# Substitutions in a minibinder against a VapC family toxin

The binder covered a largely helical surface of a type II toxin-antitoxin system VapC family toxin from Thiotrichales, where hydrophobic side chains lay among polar ones and beside acidic loop residues. All structures and binding effects described here were computed, and none was measured in an experiment.

Target sequence: MVAVDTNILVRFLVQDDAEQFQRAKKLLTHHDVYIPDTVMLETEWVLRFAYGLSPDAILQGFLNLLGMENVHVRDAFAVKLALDWFGQQNMDFADAWHLALSQHCGRFATFDDKLIKRAKSKSSCQPFTP

Starting design, 81 residues: MKYLEAEIQKEDDGPRKLVNVKVVDDEGKPSYLFQQIASDVTVDQISDDEIYVKLYSRKTGEDRLYRVTLKDDKLVMELLN

Predicted complex (target, then binder):
């Protein structure tokens, strides 16, 4: 099993550099690959800010990766939950990720009123202002 | 006018194939991409806006079947099984 960094995923998903895409494709077609949680978070950031991709395009990229049988993550349920909130509730990806990883907690302390509103009735872990 | 275009890519010495389905516009610029990797891939294009993709897994011995459609100029995917 091979762990991958952000640049591997970005080249594979965007396919804007033919040579680096072919190298990433060869890696992903020859190995079981592991995507660290922090790499998934960074990948969304790069796709949004460096490539200007819409939330829908970024969501499609992650759904592509998670549909592949040879792609592994630490907690597939948490990732799917974060992607549902990102796609369906227009929740910021970092916020969705933080909240998805905190579902074993009763509450999530934040100063972000937008997060509190967007997560209302959607999360067992309830965001609140301390 | 936009339409769906599918491509299957393989490595000569690799155990898996890549399938891409993209939305192509009048200038040939792709947007909204479906990508999958599987041991084998079959594509059945029904029309310019509807494609079925079958993905075989040697690990499980099972198929996954996707319906990929173009709705309102956007790619929509649905796992059928």
């Amino acid at each position: 099993m091979v762990a991958v960094d952000t640049n591997i995923l970005v080249r594979f998903l965007v396919q804007d550099d033919a040579e680096q895409f072919q190298r990433a494709k060869k890696l992903l077609t020859h190995h079981d690959v592991y995507i660290p949680d922090t790499v998934m978070l960074e990948t969304e950031w790069v796709l949004r800010f460096a490539y200007g991709l819409s939330p829908d395009a970024i969501l499609q990229g992650f759904l592509n990766l998670l549909g592949m049988e040879n792609v592994h993550v630490r907690d597939a349920f948490a990732v799917k939950l974060a992607l549902d909130w990102f796609g369906q509730q227009n929740m910021d990806f970092a916020d969705a990720w933080h909240l998805a990883l905190s579902q074993h907690c009763g509450r999530f302390a934040t100063f972000d009123d937008k997060l509190i509103k967007r997560a209302k009735s959607k999360s067992s872990c309830q965001p609140f202002t301390p | 006018m936009k339409y769906l275009e599918a491509e299957i890519q393989k490595e000569d010495d690799g155990p898996r194939k890549l399938v891409n389905v993209k939305v192509v516009d009048d200038e040939g610029k792709p947007s909204y991409l479906f990508q999958q990797i599987a041991s084998d891939v079959t594509v059945d294009q029904i029309s310019d806006d509807e494609i079925y993709v079958k993905l075989y897994s040697r690990k499980t011995g099972e198929d996954r079947l996707y319906r990929v459609t173009l709705k309102d100029d956007k790619l929509v995917m649905e796992l059928l099984n």

Each design was made from the current lead, initially the starting design, and compared with it.

## The third strand and the surface around target F12 and Q15

The first design combined G14A, Q35M and K59R. Binder G14 had grazed target H30, and binder K59 had formed a salt bridge with target D32. Binder Q35, on the third strand, had packed against target F12 and N64 and hydrogen-bonded to both. The combination was expected to help binding and became the current lead. A14 rested on target T29 and H30, while R59 kept the salt bridge and added a hydrogen bond to the target E69 backbone. M35 gave up the side-chain hydrogen bonds, kept its backbone bond to target N64 and extended its packing to L13. Methionine plausibly suited this hydrophobic patch, but no substitution could be credited alone.

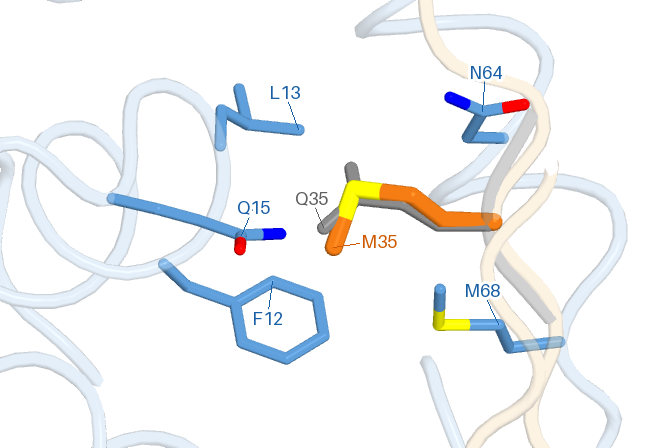
Binder Q35M near target F12, L13 and N64, with the old side chain in gray, the new one in orange and target residues in blue. Only one of the repeated predictions is pictured each time, with dashes for its possible hydrogen bonds; a bond that most other predictions lack is treated as absent in the text.

L33R altered a binder residue that had engaged the target through a backbone hydrogen bond to N64. It was expected to help and was carried forward. R33 retained that bond and packed against target Q15, and binder P30 gained contact with target V14. Arginine's greater reach probably let it cover this polar edge.

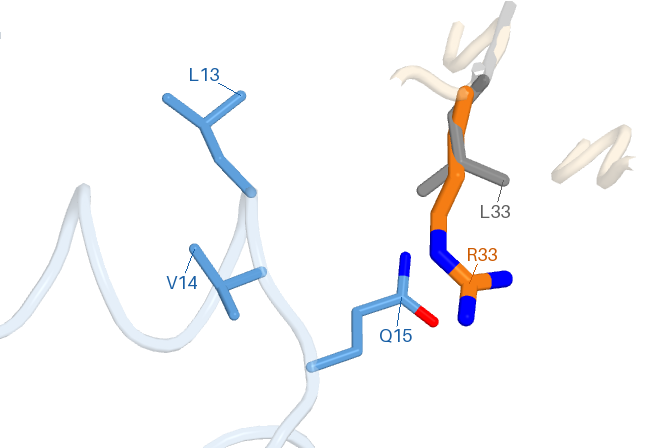
Binder L33R beside target L13, V14 and Q15.

N20Q lengthened a second-strand amide that had hydrogen-bonded to target Q15. The result, expected to help binding, became the current lead. Q20 made the same bond, so the contacts did not explain the gain, although an extra methylene may have eased the geometry.

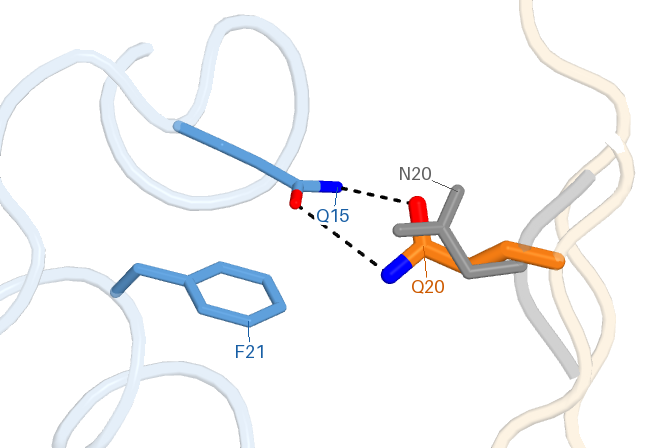
Binder N20Q with target Q15 and F21.

L18N, M35E and R59K were introduced together. Binder L18 had packed against target F12, F21 and K25, binder M35 against F12, L13 and N64, and binder R59 had held D32 and E69. This set was expected to hurt severely and was dropped. No reliable binding arrangement emerged. Placing an amide and a charge against the hydrophobic patch was a likely cause, though their effects were not separated.

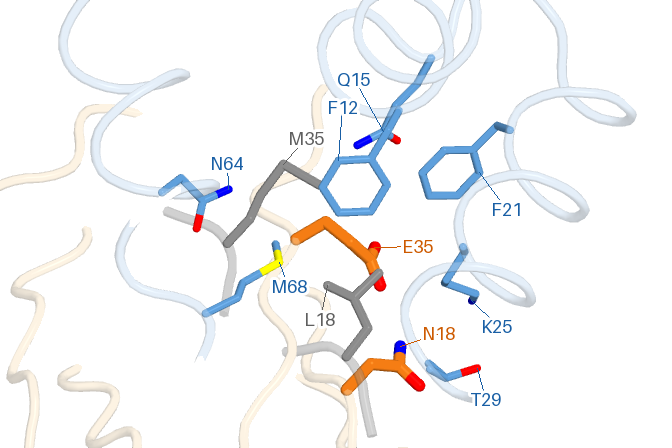
Binder M35E and L18N with target residues including F12, F21, K25 and N64.

## The polar margins near target H30, Q60 and E69

Another design carried P15D, Y32H and R33N. Binder P15 had lain against target H30 and binder Y32 against A57 and Q60, while binder R33 had covered Q15 and made backbone bonds to Q60 and N64. The changes were expected to hurt and were not kept. D15 only brushed target T29, H32 packed on A57 alone, and N33 left Q15, although it retained its backbone bonds and added a bond to N64. Binder R16 and R59 also lost bonds to target E69. Thinner packing at several sites may have accounted for the decline.

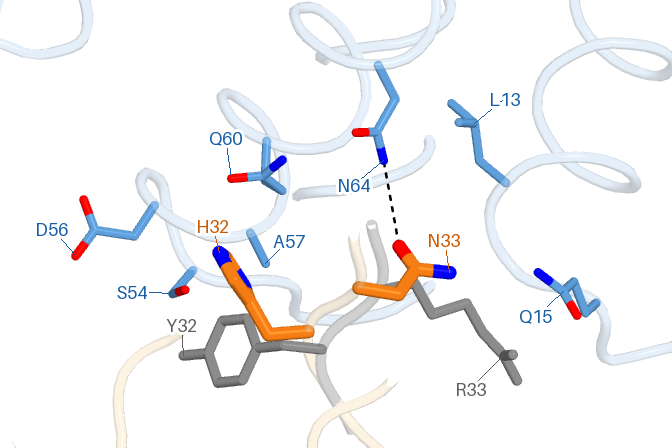
Binder R33N and Y32H near target Q15, A57, Q60 and N64.

R16Q removed a binder charge that, in the current lead, had paired with target E69 while the side chain packed against T29 and N70. It was expected to make little difference, and the lead stood. Q16 made only glancing contacts, while binder R59 gained packing on target N70. The salt bridge appeared dispensable, perhaps because R59 still served this acidic region.

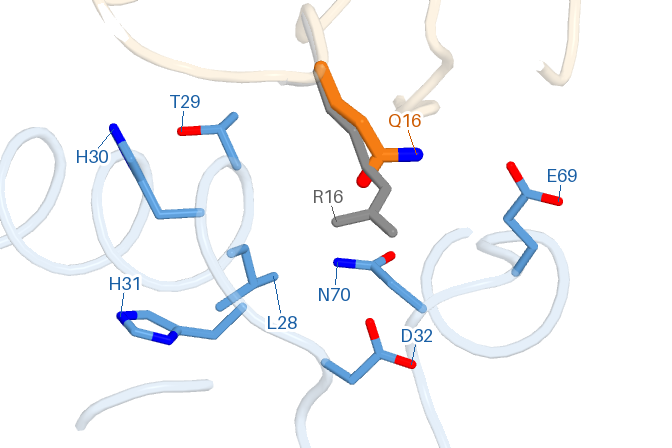
Binder R16Q beside target T29, D32, E69 and N70.

F34R replaced a third-strand aromatic residue that had scarcely touched target N64. A large loss of binding was predicted, and the design was discarded. R34 packed on target Q60 and hydrogen-bonded to N64, but binder R33 lost its backbone bond to N64 and binder Y32 left A57. The phenylalanine may have supported the binder's fold or positioned the strand, a role the new contacts could not replace.

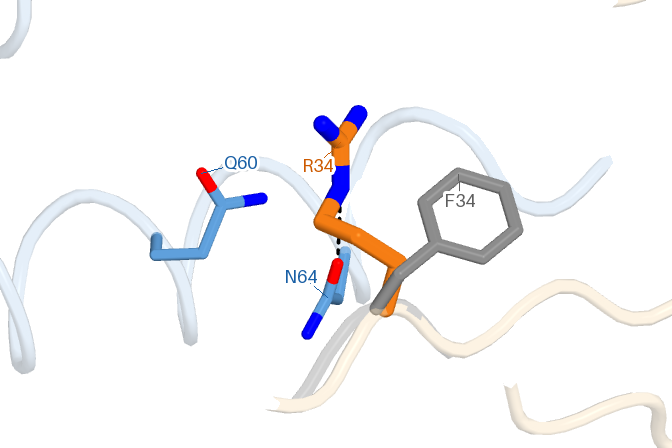
Binder F34R with target Q60 and N64.

Y32P changed the binder residue lying on target A57 and Q60. It was expected neither to help nor to hurt and was not adopted. Proline kept both contacts, suggesting that an aromatic ring was unnecessary. Elsewhere, new hydrogen bonds to target Q15 and the M68 backbone accompanied the loss of one to Q60.

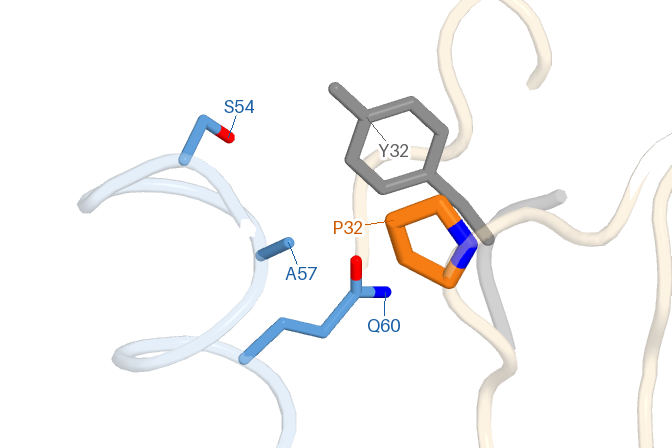
Binder Y32P near target S54, A57 and Q60.

## The rim and the loops facing target K25 to H30

K29N affected a binder loop residue without a persistent target contact. Predicted binding barely moved, and the lead was retained. N29 also stayed clear of the target. Binder L18 lost its packing on target F21, so that contact alone seemed a poor guide to outcome.

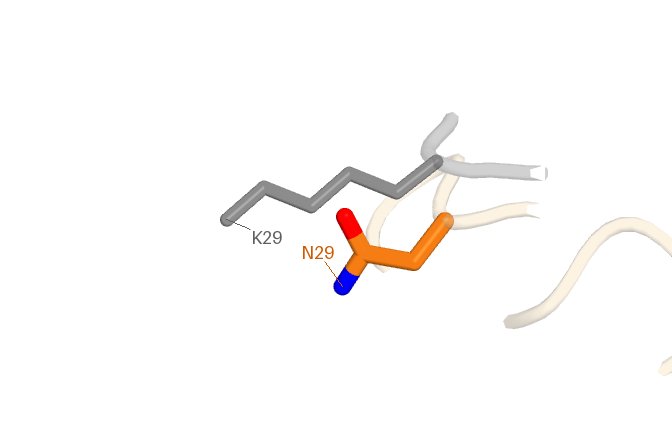
Binder K29N, with no target residue close enough to be drawn.

Q9L, Y32P and Y52L were then combined. Binder Q9 had packed against and hydrogen-bonded to target K25, binder Y32 had covered A57 and Q60, and binder Y52 had made no lasting contact. The expected effect was negligible, and none was carried forward. L9 packed on target F21 and K25, possibly offsetting the lost hydrogen bond. P32 preserved the tyrosine's contacts, and L52 remained off the interface.

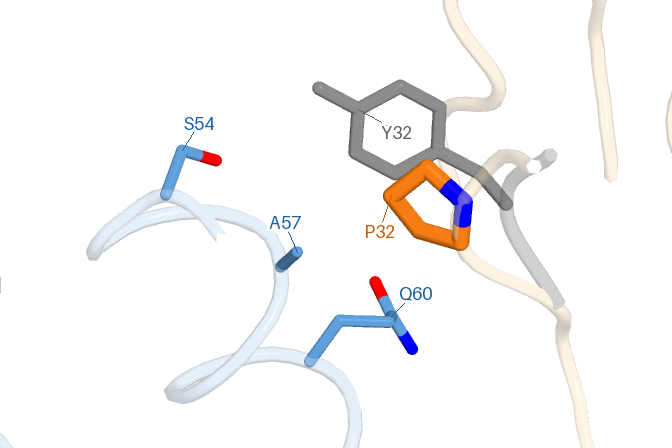
Binder Y32P from the combined design, with target S54, A57 and Q60.

A further design contained E11D, M35K and R59K. Binder E11 had formed a salt bridge with target K25 and packed on K25 and H30. Binder M35 had occupied the F12 and L13 patch, and binder R59 had bridged to D32. Together the substitutions were expected to hurt greatly and were rejected. The binder shifted: K35 lay against target H30, D11 had no stable partner, and K59 only skimmed E69, V71 and H72. A charge at position 35 may have disfavored the original placement, but the shorter acid at position 11 could also have contributed.

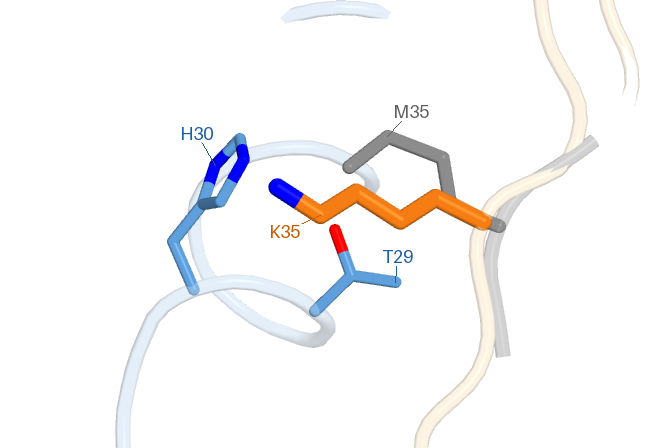
Binder M35K near target T29 and H30, with the old binder superimposed on the new pose.

R58K exchanged basic residues at a binder loop position with no sustained target contact. No appreciable change was expected, so the lead remained. K58 likewise found no partner, consistent with a position outside the interface.

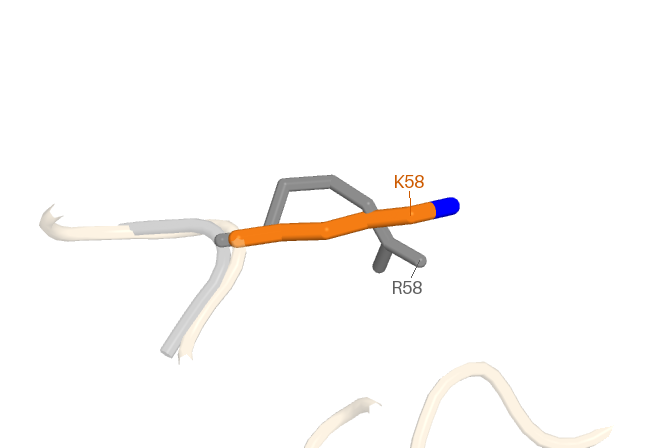
Binder R58K, with no target residue near enough to be shown.

S31T added a methyl group to a third-strand residue that had not steadily touched the target. This was expected to leave binding much as it was and was not retained. T31 reached target L53, but the peripheral contact was apparently too small to matter.

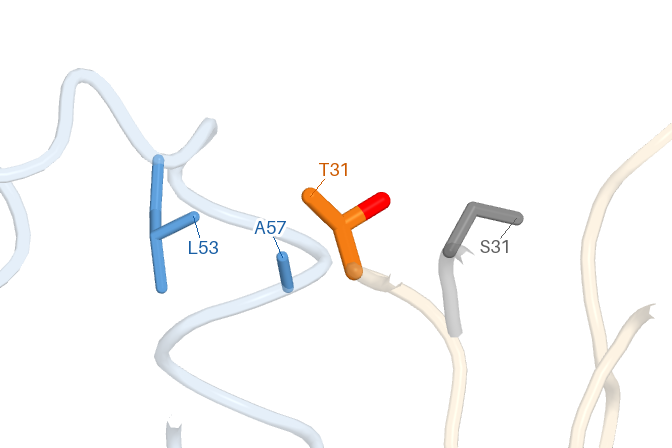
Binder S31T beside target L53 and A57.

D12H, R16E and F34H were tested as a set. Binder D12 and F34 had lightly touched target H30 and N64, respectively, and binder R16 had paired with E69. The design was expected to hurt markedly and was set aside. Its placement on the target could not be modelled with confidence. E16 may have been repelled by target D32 and E69, and losing F34 may again have unsettled the strand, but neither effect was isolated.

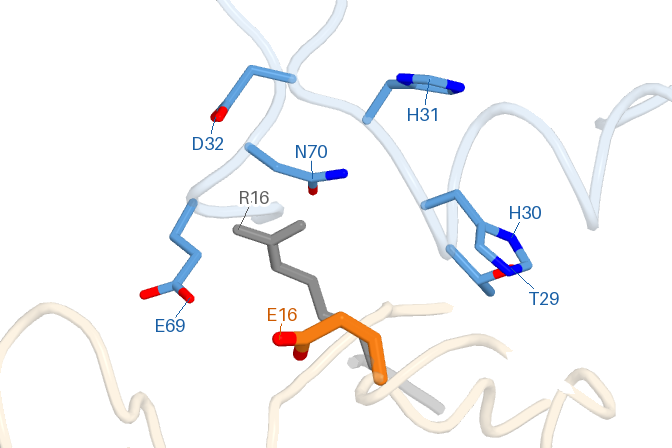
Binder R16E near target D32, E69 and N70, with the variant superimposed on the earlier design's pose.

## The hydrophobic center and its flanking loops

I37S shrank a third-strand side chain that had packed against target L28 and M68. It was expected to hurt, and isoleucine was kept. S37 hydrogen-bonded to target N70 instead, which probably could not compensate for uncovering two hydrophobic residues.

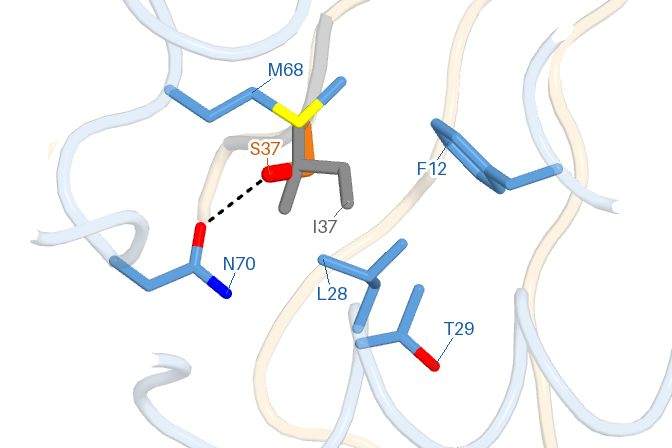
Binder I37S with target L28, M68 and N70.

D13H, P15Y and R59N altered the binder's loops. Binder D13 had grazed target H30, binder P15 had packed on it, and binder R59 had bonded to D32 and the E69 backbone. These substitutions were expected to hurt substantially and were not adopted. H13 and Y15 contacted target H30 much as their predecessors had, whereas N59 lost both bonds. The missing positive charge was the most evident explanation, although replacing proline may also have loosened its loop.

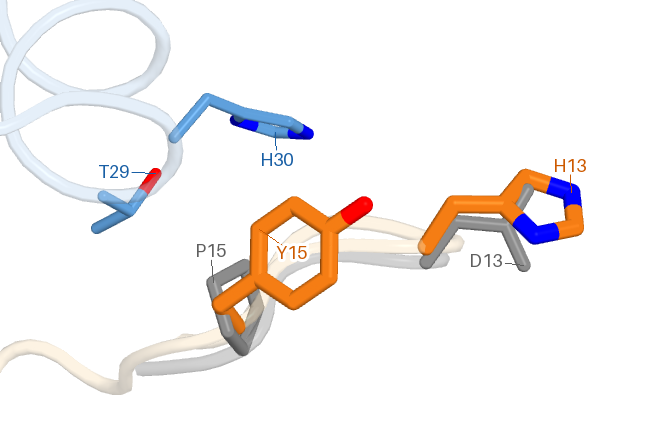
Binder P15Y and D13H beside target T29 and H30.

M1G removed the binder's N-terminal side chain, which had made no regular target contact. The expected effect was essentially neutral, leaving the lead in place. G1 also stayed off the interface, and new packing of binder E11 on target K26 brought no evident benefit.

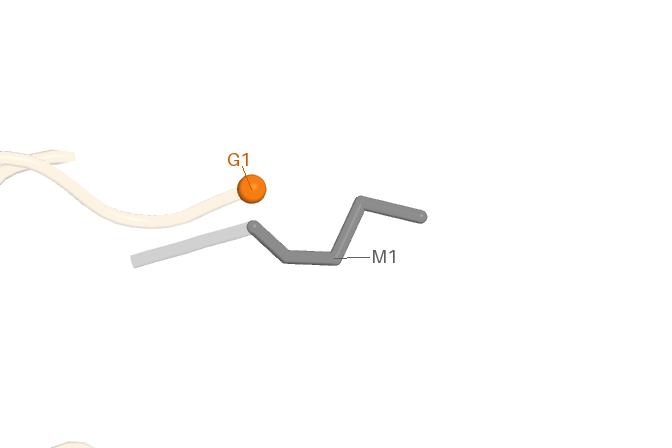
Binder M1G, with no target residue within drawing distance.

M35P replaced the binder residue that had packed on target F12, L13 and N64 and made a backbone hydrogen bond to N64. Proline was expected to hurt severely and was not kept. P35 still touched target F12 and L13, but the bonds from binder positions 33, 35 and 36 to N64 all disappeared. Lacking a backbone NH and fitting poorly in strands, proline probably disrupted this network.

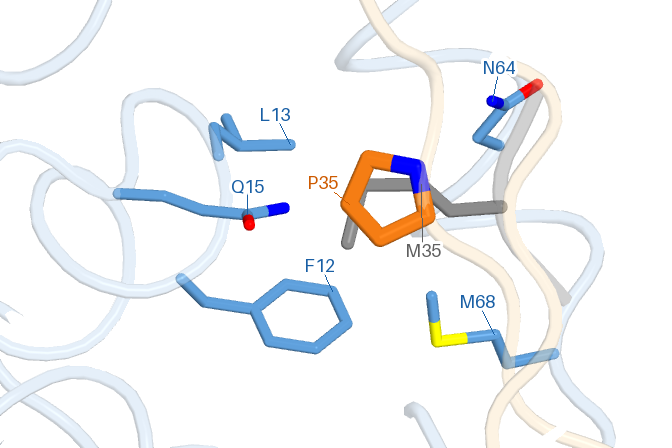
Binder M35P with target F12, L13, N64 and M68.

## The whole interface

The best design overall carried G14A, N20Q, L33R, Q35M and K59R. It was predicted to bind far better than the starting design, with a confidently modelled interface.

Final sequence: MKYLEAEIQKEDDAPRKLVQVKVVDDEGKPSYRFMQIASDVTVDQISDDEIYVKLYSRRTGEDRLYRVTLKDDKLVMELLN

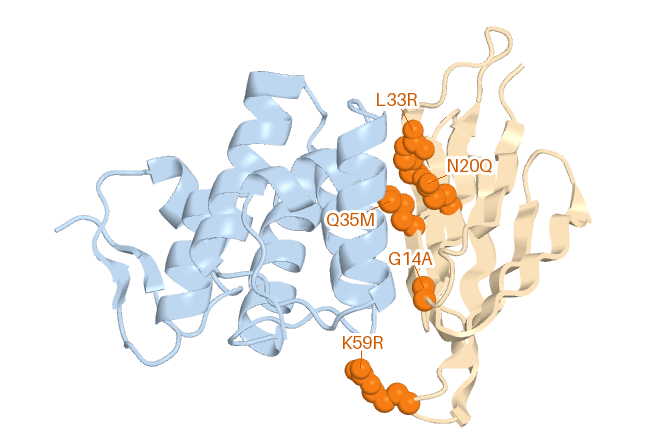
The final complex, with the target in pale blue, the binder in pale orange and side chains differing from the start as orange spheres.

The predictions favored a regular third strand, with binder positions 33, 35 and 36 hydrogen-bonded to target N64 and phenylalanine retained at 34. They also favored hydrophobic side chains at binder positions 18, 35 and 37, covering target F12, L13, L28 and M68. Around this center, arginine at binder position 33 and glutamine at 20 suited target Q15. The best design also placed binder A14 and P15 against target H30, E11 against K25, and R59 against D32 and E69, although these were varied only in combinations. Binder positions 1, 29, 31 and 58 tolerated the substitutions tried, as did 16 with glutamine and 32 with proline.

The predictions argued against proline at binder position 35, arginine at 34 and serine at 37. With less certainty, they disfavored a charge at 35, a polar residue at 18, an acid at 16 and loss of the positive charge at 59.